Researcher: A phenylalanine just beyond a pair of prolines marks the site on our target, a DUF2259 domain-containing protein from Sphingomonadaceae.

The target sequence: MRRTLKLTAAAALLLITSAAQAGLRAIYIDVRQSKQLQIDVHDNGDARIAEVGTEDYGLLIGGEFYIVDVEGGKPTVARLKDVATAIDQVLPPIFKGLLDKVQMPPSKLRVEAGEAGEAGGREGRVYHVRGLDSSDPNKATDYLISRDADLKPVGAVLEQFMNASLVPAAPLIGDMAPALIAETHTIFALGTPIDVGGRFRLNLAGKAAFPGAYFRLPAQPQTVAQLVAAMKLSMVKTEEK

The starting minibinder, 64 residues long: MIYQLQKYFKKIKKPAKSKNFSPSFLKFLGRIFKKYGSKIFNRLFFLLFNLKDDEDFLDFFEDD

Here is the predicted structure of the unmutated complex.
């Protein structure tokens, strides 16, 4: 009886501690629209991104990206690579060759370190980044960059989600995607952005604990065939002229 | 580079009355990218590049 009670108490404590998943939460604000973006990062590198106040979210699990849409409490899940495959199947051939094979000049961002700054209780350094707009090559975008070690997982996840945003568009943009990935990395190699152009700003970041299922798929992902069928139905609805 | 992509999508939206880019198909693309391009990922992309006139670019993806 005494041994059984001690084992039960130890098991309950292990269950309580095993239910919590350690990681980081970062809240960014779009000061122009007064909307907040929440980035949750598990210690193992899995991540979740959501606009605060909505039920929809993006997931990074084991290096794979997923879109979770929630309607009426019911989640639907799509693997981002399967979305891209489905778009490629429904896209007319004329769009697949839209960008020519002309080699783009090497992207040459010019990065100049500037003054110190602060956002979300974090210190950083401003970098003046020029070359993002080829029609105005001397225009700078100011990136306030933190090198705080505890923010590195946030920076890594942000870069990964940015690169993932190009995946559904890859059939249309072709070889521009590698160039955009390289420009993104030039910026994120400096550290974690905490203020971009005075518009996208870190509000707070810190250690967090998450429920045990927080970084799991809430439903089985749709198949490519299901995605193609849904896209074709959308095409019929918009067809006229 | 990133601003060149934005200009490229604006050219697609204004087809110069070309047969290659019917208005109905452009609306279909916008609906597909709005639903499956992930609104959150696209918003992150524009915020982290601090794109100007992003409302004109978003009109391409939200026009249905």

Modeller: Every structure and outcome here is a computed prediction, plausible but unconfirmed by measurement. The starting binder has no reliable placement on the target.

Researcher: Would the binder variant Y3→H + F45→M be a stronger or a weaker candidate?

Modeller: Neither; it is predicted to be equivalent. With or without these substitutions in helices 1 and 3, the placement is too uncertain to read contacts. The starting design remains the current lead.

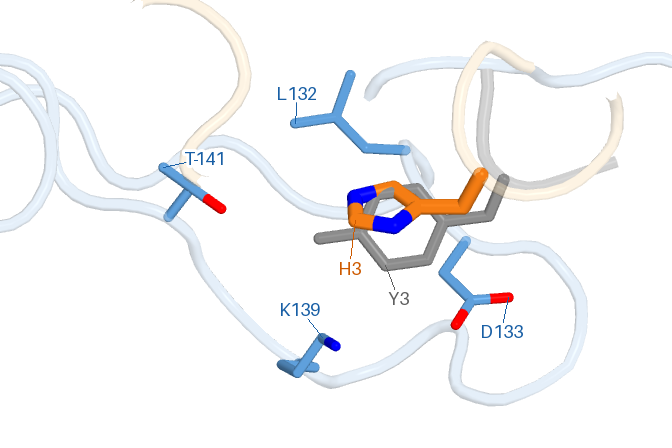
Y3→H near target L132, D133, K139 and T141, with the old side chain gray, the new one orange and target residues blue. The close-ups each come from a single predicted structure, whose polar contacts are dashed; some don't hold up in repeat predictions, and the text doesn't count them.

Researcher: Does L48→M tend to improve or spoil binding?

Modeller: It is predicted to improve it, and becomes the current lead. The previously unplaced binder now settles, with M48 in helix 3 against target M162, F188, P193 and F200, and its backbone hydrogen-bonded to target Y143. Flexible methionine may fit this hydrophobic pocket better than branched leucine.

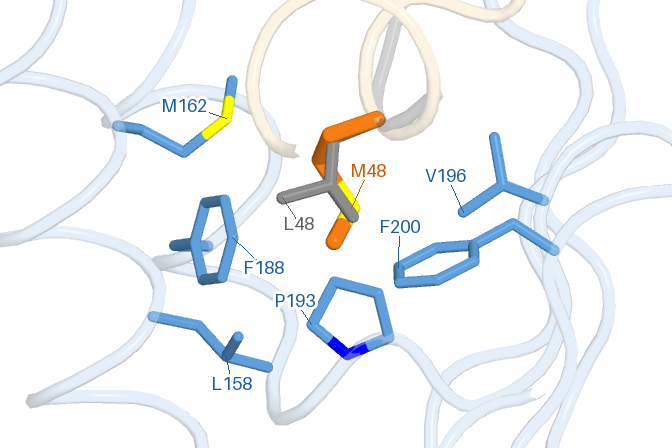
L48→M among target M162, F188, P193 and F200.

Researcher: Is binding lost with F21→M?

Modeller: No, predicted binding is preserved. This loop residue keeps its contact with target F95 but gives up I94. Elsewhere, binder M1 stops resting against target E183, and binder L29 leaves target F95. Without a gain, F21 stays.

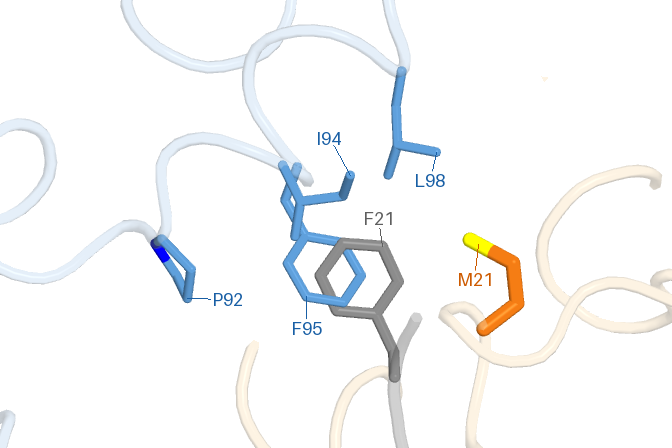
F21→M beside target I94, F95 and L98.

Researcher: Is R43→A worse at binding than the current lead?

Modeller: No, it is modelled as equivalent. Alanine removes this helix 3 residue's salt bridge to target D30 and hydrogen bond to Q33. Those bonds may only just repay the cost of shedding water. The substitution is not kept.

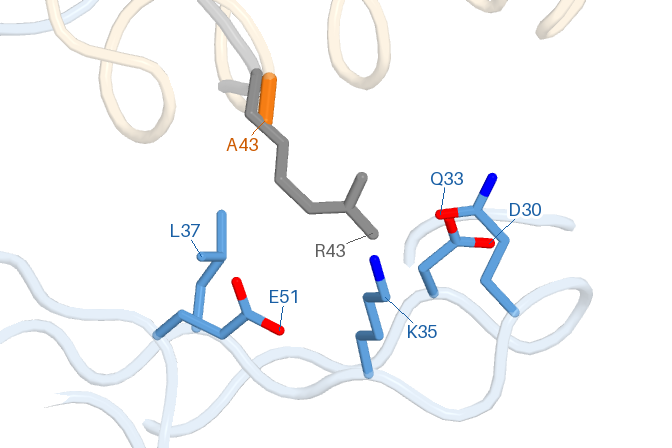
R43→A near target D30 and Q33.

Researcher: Would M1→V + L29→Y + L51→W be a stronger or a weaker candidate?

Modeller: Neither, by prediction, so the current lead stands. V1 trades target P105 for M176 and makes a backbone hydrogen bond with target L132. Y29 shifts from target F95 to L91 and L172. The backbone of W51 bonds to target R199, which leucine only grazes. Binder F21 and F28 lose some packing, so gains and losses may cancel.

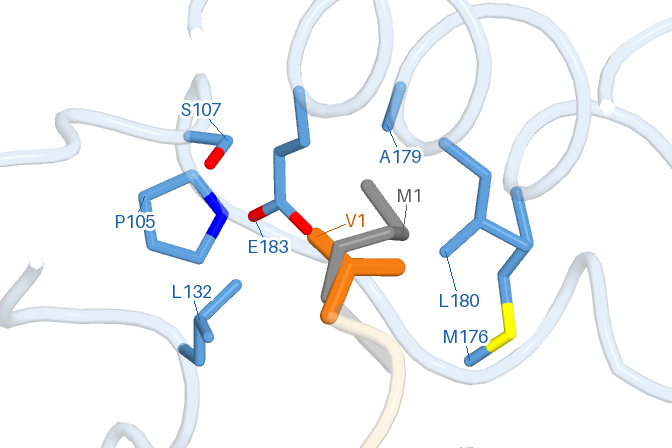
M1→V among target P105, L132, M176 and E183.

Researcher: Does F21→V + F28→L + R31→N improve or spoil binding?

Modeller: It seems to do neither in the predictions, and none is kept. V21 holds target I94 but loses F95. In helix 2, L28 loses target M231 while retaining S234, M235 and T238, and N31 drops arginine's hydrogen bond to target T238. This stretch apparently tolerates smaller side chains.

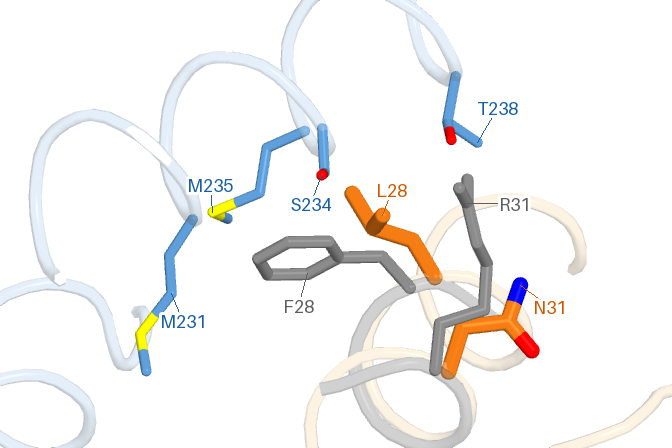
F28→L + R31→N facing target M231, S234, M235 and T238.

Researcher: Is binding lost with Y36→G?

Modeller: No, predicted binding is gained, and G36 is carried forward. The helix 2 tyrosine lies against target V83, L227 and M231, whereas glycine only skims target D56 and D69. Removing the ring may let the binder reseat: its S24 gains a hydrogen bond to target E239 and its F25 meets target L91, although its F28 and L29 lose contacts.

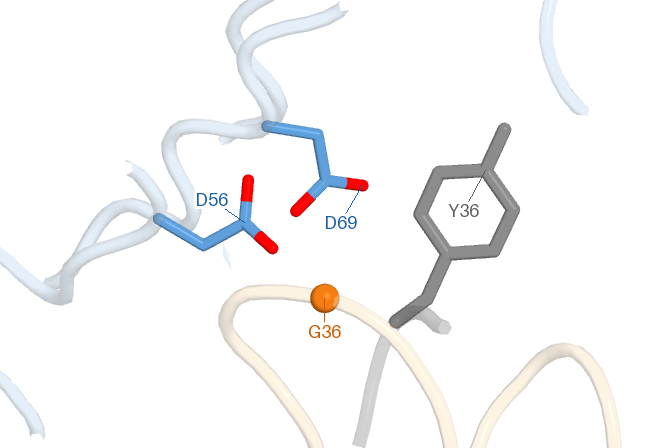
Y36→G near target D56 and D69, with the old binder laid onto the new pose.

Researcher: Is F46→W worse than the current lead?

Modeller: No, its computed binding is equivalent. Either ring on helix 3 rests against target R199, so the larger one seems to add little. F46 stays.

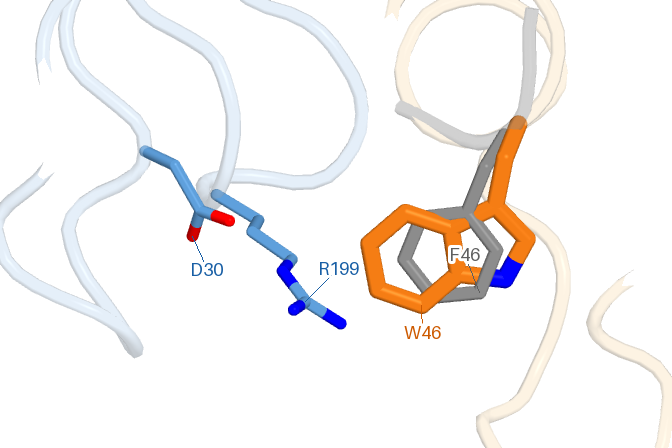
F46→W beside target D30 and R199.

Researcher: Would G37→R be a stronger or a weaker candidate?

Modeller: Weaker, the prediction suggests, so G37 stays in helix 2. Arginine reaches target I67 and hydrogen-bonds to Q222, but glycine's backbone bond to target D69 disappears, as does binder Y8's bond to the backbone of target L172. Making room for a long side chain may displace the binder.

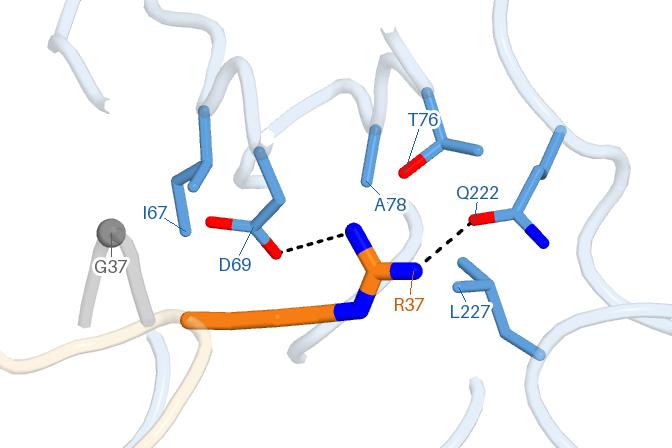
G37→R near target I67, D69 and Q222, with the old binder laid onto the new pose.

Researcher: Does F41→L tend to improve or spoil binding?

Modeller: It tends to improve modelled binding, and joins the current lead. Leucine in helix 3 keeps the ring's contacts with target F161, A164 and S165, while letting go of G58 and L80. A gain despite less contact suggests that phenylalanine crowds this spot.

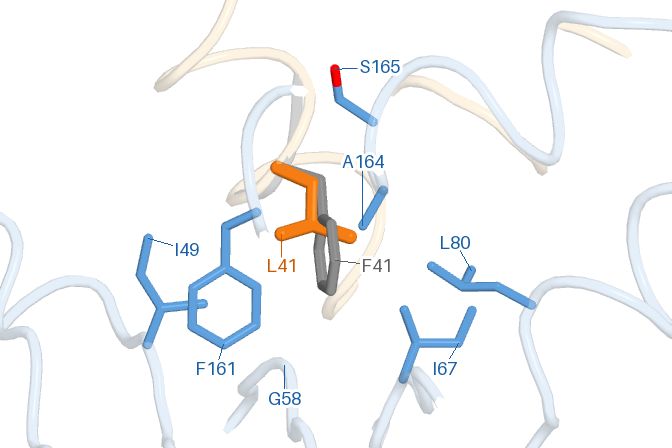
F41→L among target G58, L80, F161, A164 and S165.

Researcher: Is binding lost with M48→F + K52→I?

Modeller: Yes, predicted binding declines, and both are dropped. F48 keeps the backbone bond to target Y143, but its packing shifts from target V196 and F200 toward Y143 and I187. Loop residue I52 removes a like charge near target K139 yet makes no lasting contact. The rigid ring may suit the pocket poorly, but neither substitution is tested alone.

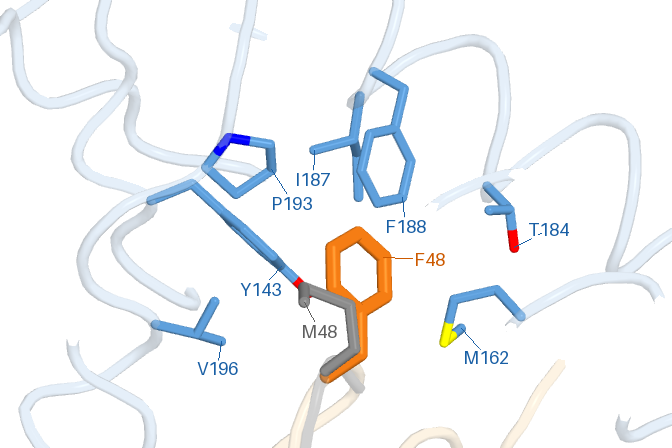
M48→F among target Y143, M162, I187, F188 and P193.

Researcher: Is Y3→A + I32→V worse than the current lead?

Modeller: No, it is predicted to be equivalent. Y3 leans on target S134 and I32 on target M231, while their smaller replacements only brush the surface. Neither contact appears essential, and the current lead is unchanged.

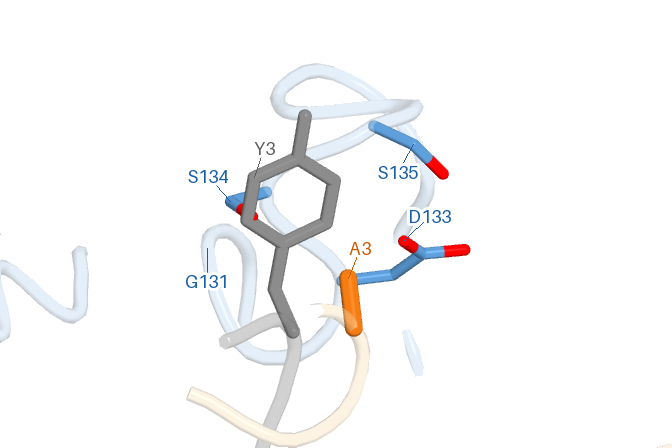
Y3→A beside target G131, D133, S134 and S135.

Researcher: Would I12→L + P15→V + K39→R be a stronger or a weaker candidate?

Modeller: Stronger, by prediction, and all are kept. In helix 1, L12 adds target L99 to its contact with F95, and V15 reaches target L98 where proline has no steady partner. Replacing proline may also steady the helix. In helix 3, lysine sits near the like charge of target K35, whereas R39 forms a salt bridge with target E51. Any of these could contribute.

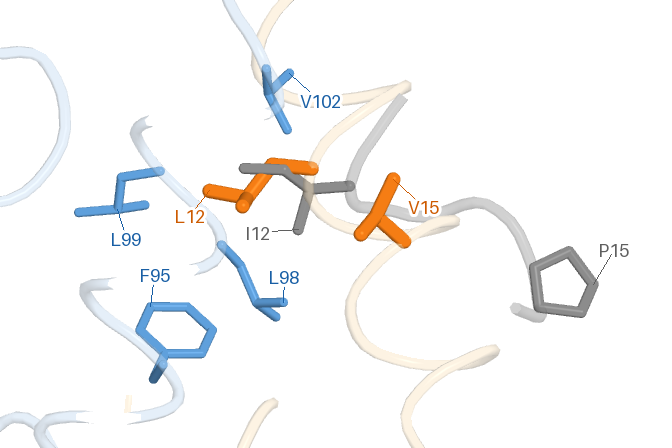
I12→L + P15→V against target F95, L98, L99 and V102.

Researcher: Does F33→L + S38→G improve or spoil binding?

Modeller: It is expected to improve it, and both enter the current lead. L33 in helix 2 retains target A169 and L172 but releases I87 and P168. Position 38 hardly reaches target I67 either way, though glycine may ease the turn into helix 3. Binder R39 gains a hydrogen bond to target T54, and binder Q4 to the backbone of target P105. The credit cannot be divided.

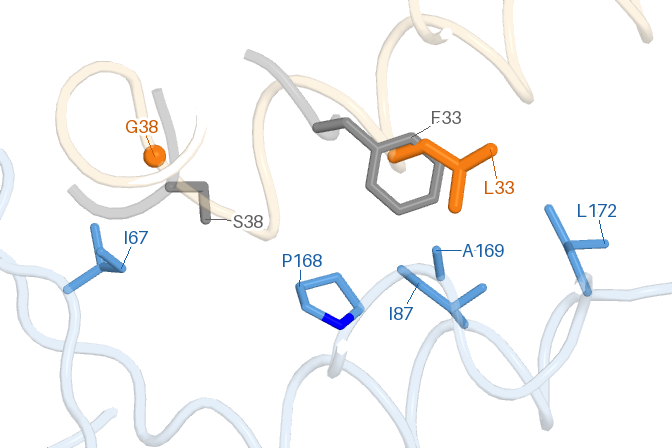
F33→L + S38→G near target I67, I87, P168, A169 and L172.

Researcher: Is binding lost with K19→A?

Modeller: No, computed binding is preserved. Both helix 1 residues touch target L98. Alanine removes a positive charge near target K101, but that repulsion is probably weak. K19 stays.

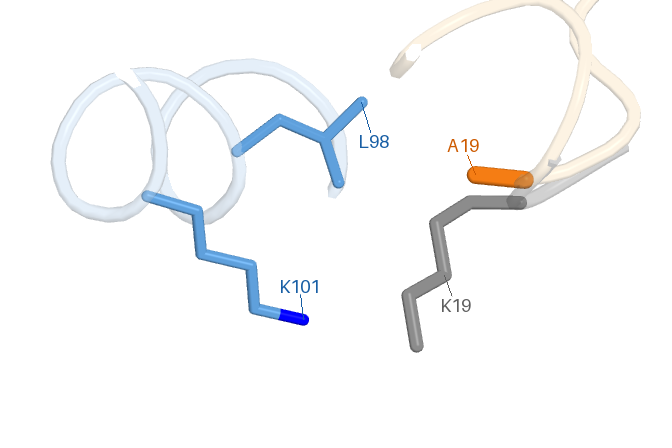
K19→A beside target L98 and K101.

Researcher: Which design is best overall?

Modeller: The one carrying I12→L + P15→V + F33→L + Y36→G + S38→G + K39→R + F41→L + L48→M. It is predicted to be far better than the start, with a confidently modelled interface.

Its sequence: MIYQLQKYFKKLKKVAKSKNFSPSFLKFLGRILKKGGGRILNRLFFLMFNLKDDEDFLDFFEDD

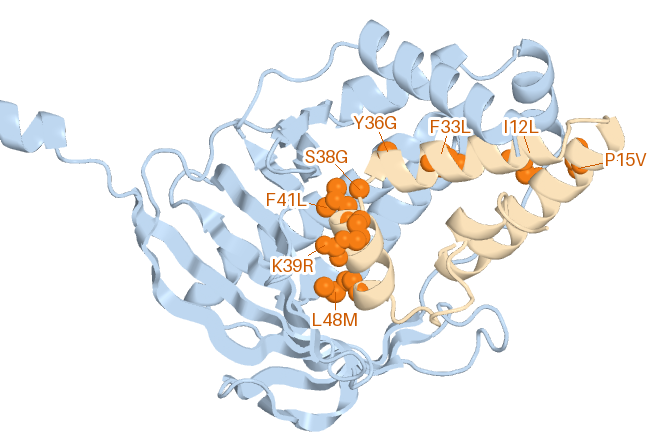
The final complex, with the target pale blue, the binder pale orange and side chains that differ from the start as orange spheres.

Researcher: What does this target want from a binder?

Modeller: The predictions favor hydrophobic side chains of moderate size. The clearest cases are methionine at binder position 48, in the pocket of target M162, F188 and F200, and leucine at 41, against target F161. They also favor glycine over tyrosine at 36.

Supported only in combination are binder L12 and V15 along the target's F95 helix, binder L33 against target L172, glycine at 38, and arginine at 39 facing acidic target E51. Binder Y8, I40, L44 and L47 also pack broadly, though no trial varies them.

The predictions argue against arginine at binder position 37, and against pairing phenylalanine at 48 with isoleucine at 52. Enlarging the ring at 46 or removing the charge at 19 brings no predicted benefit.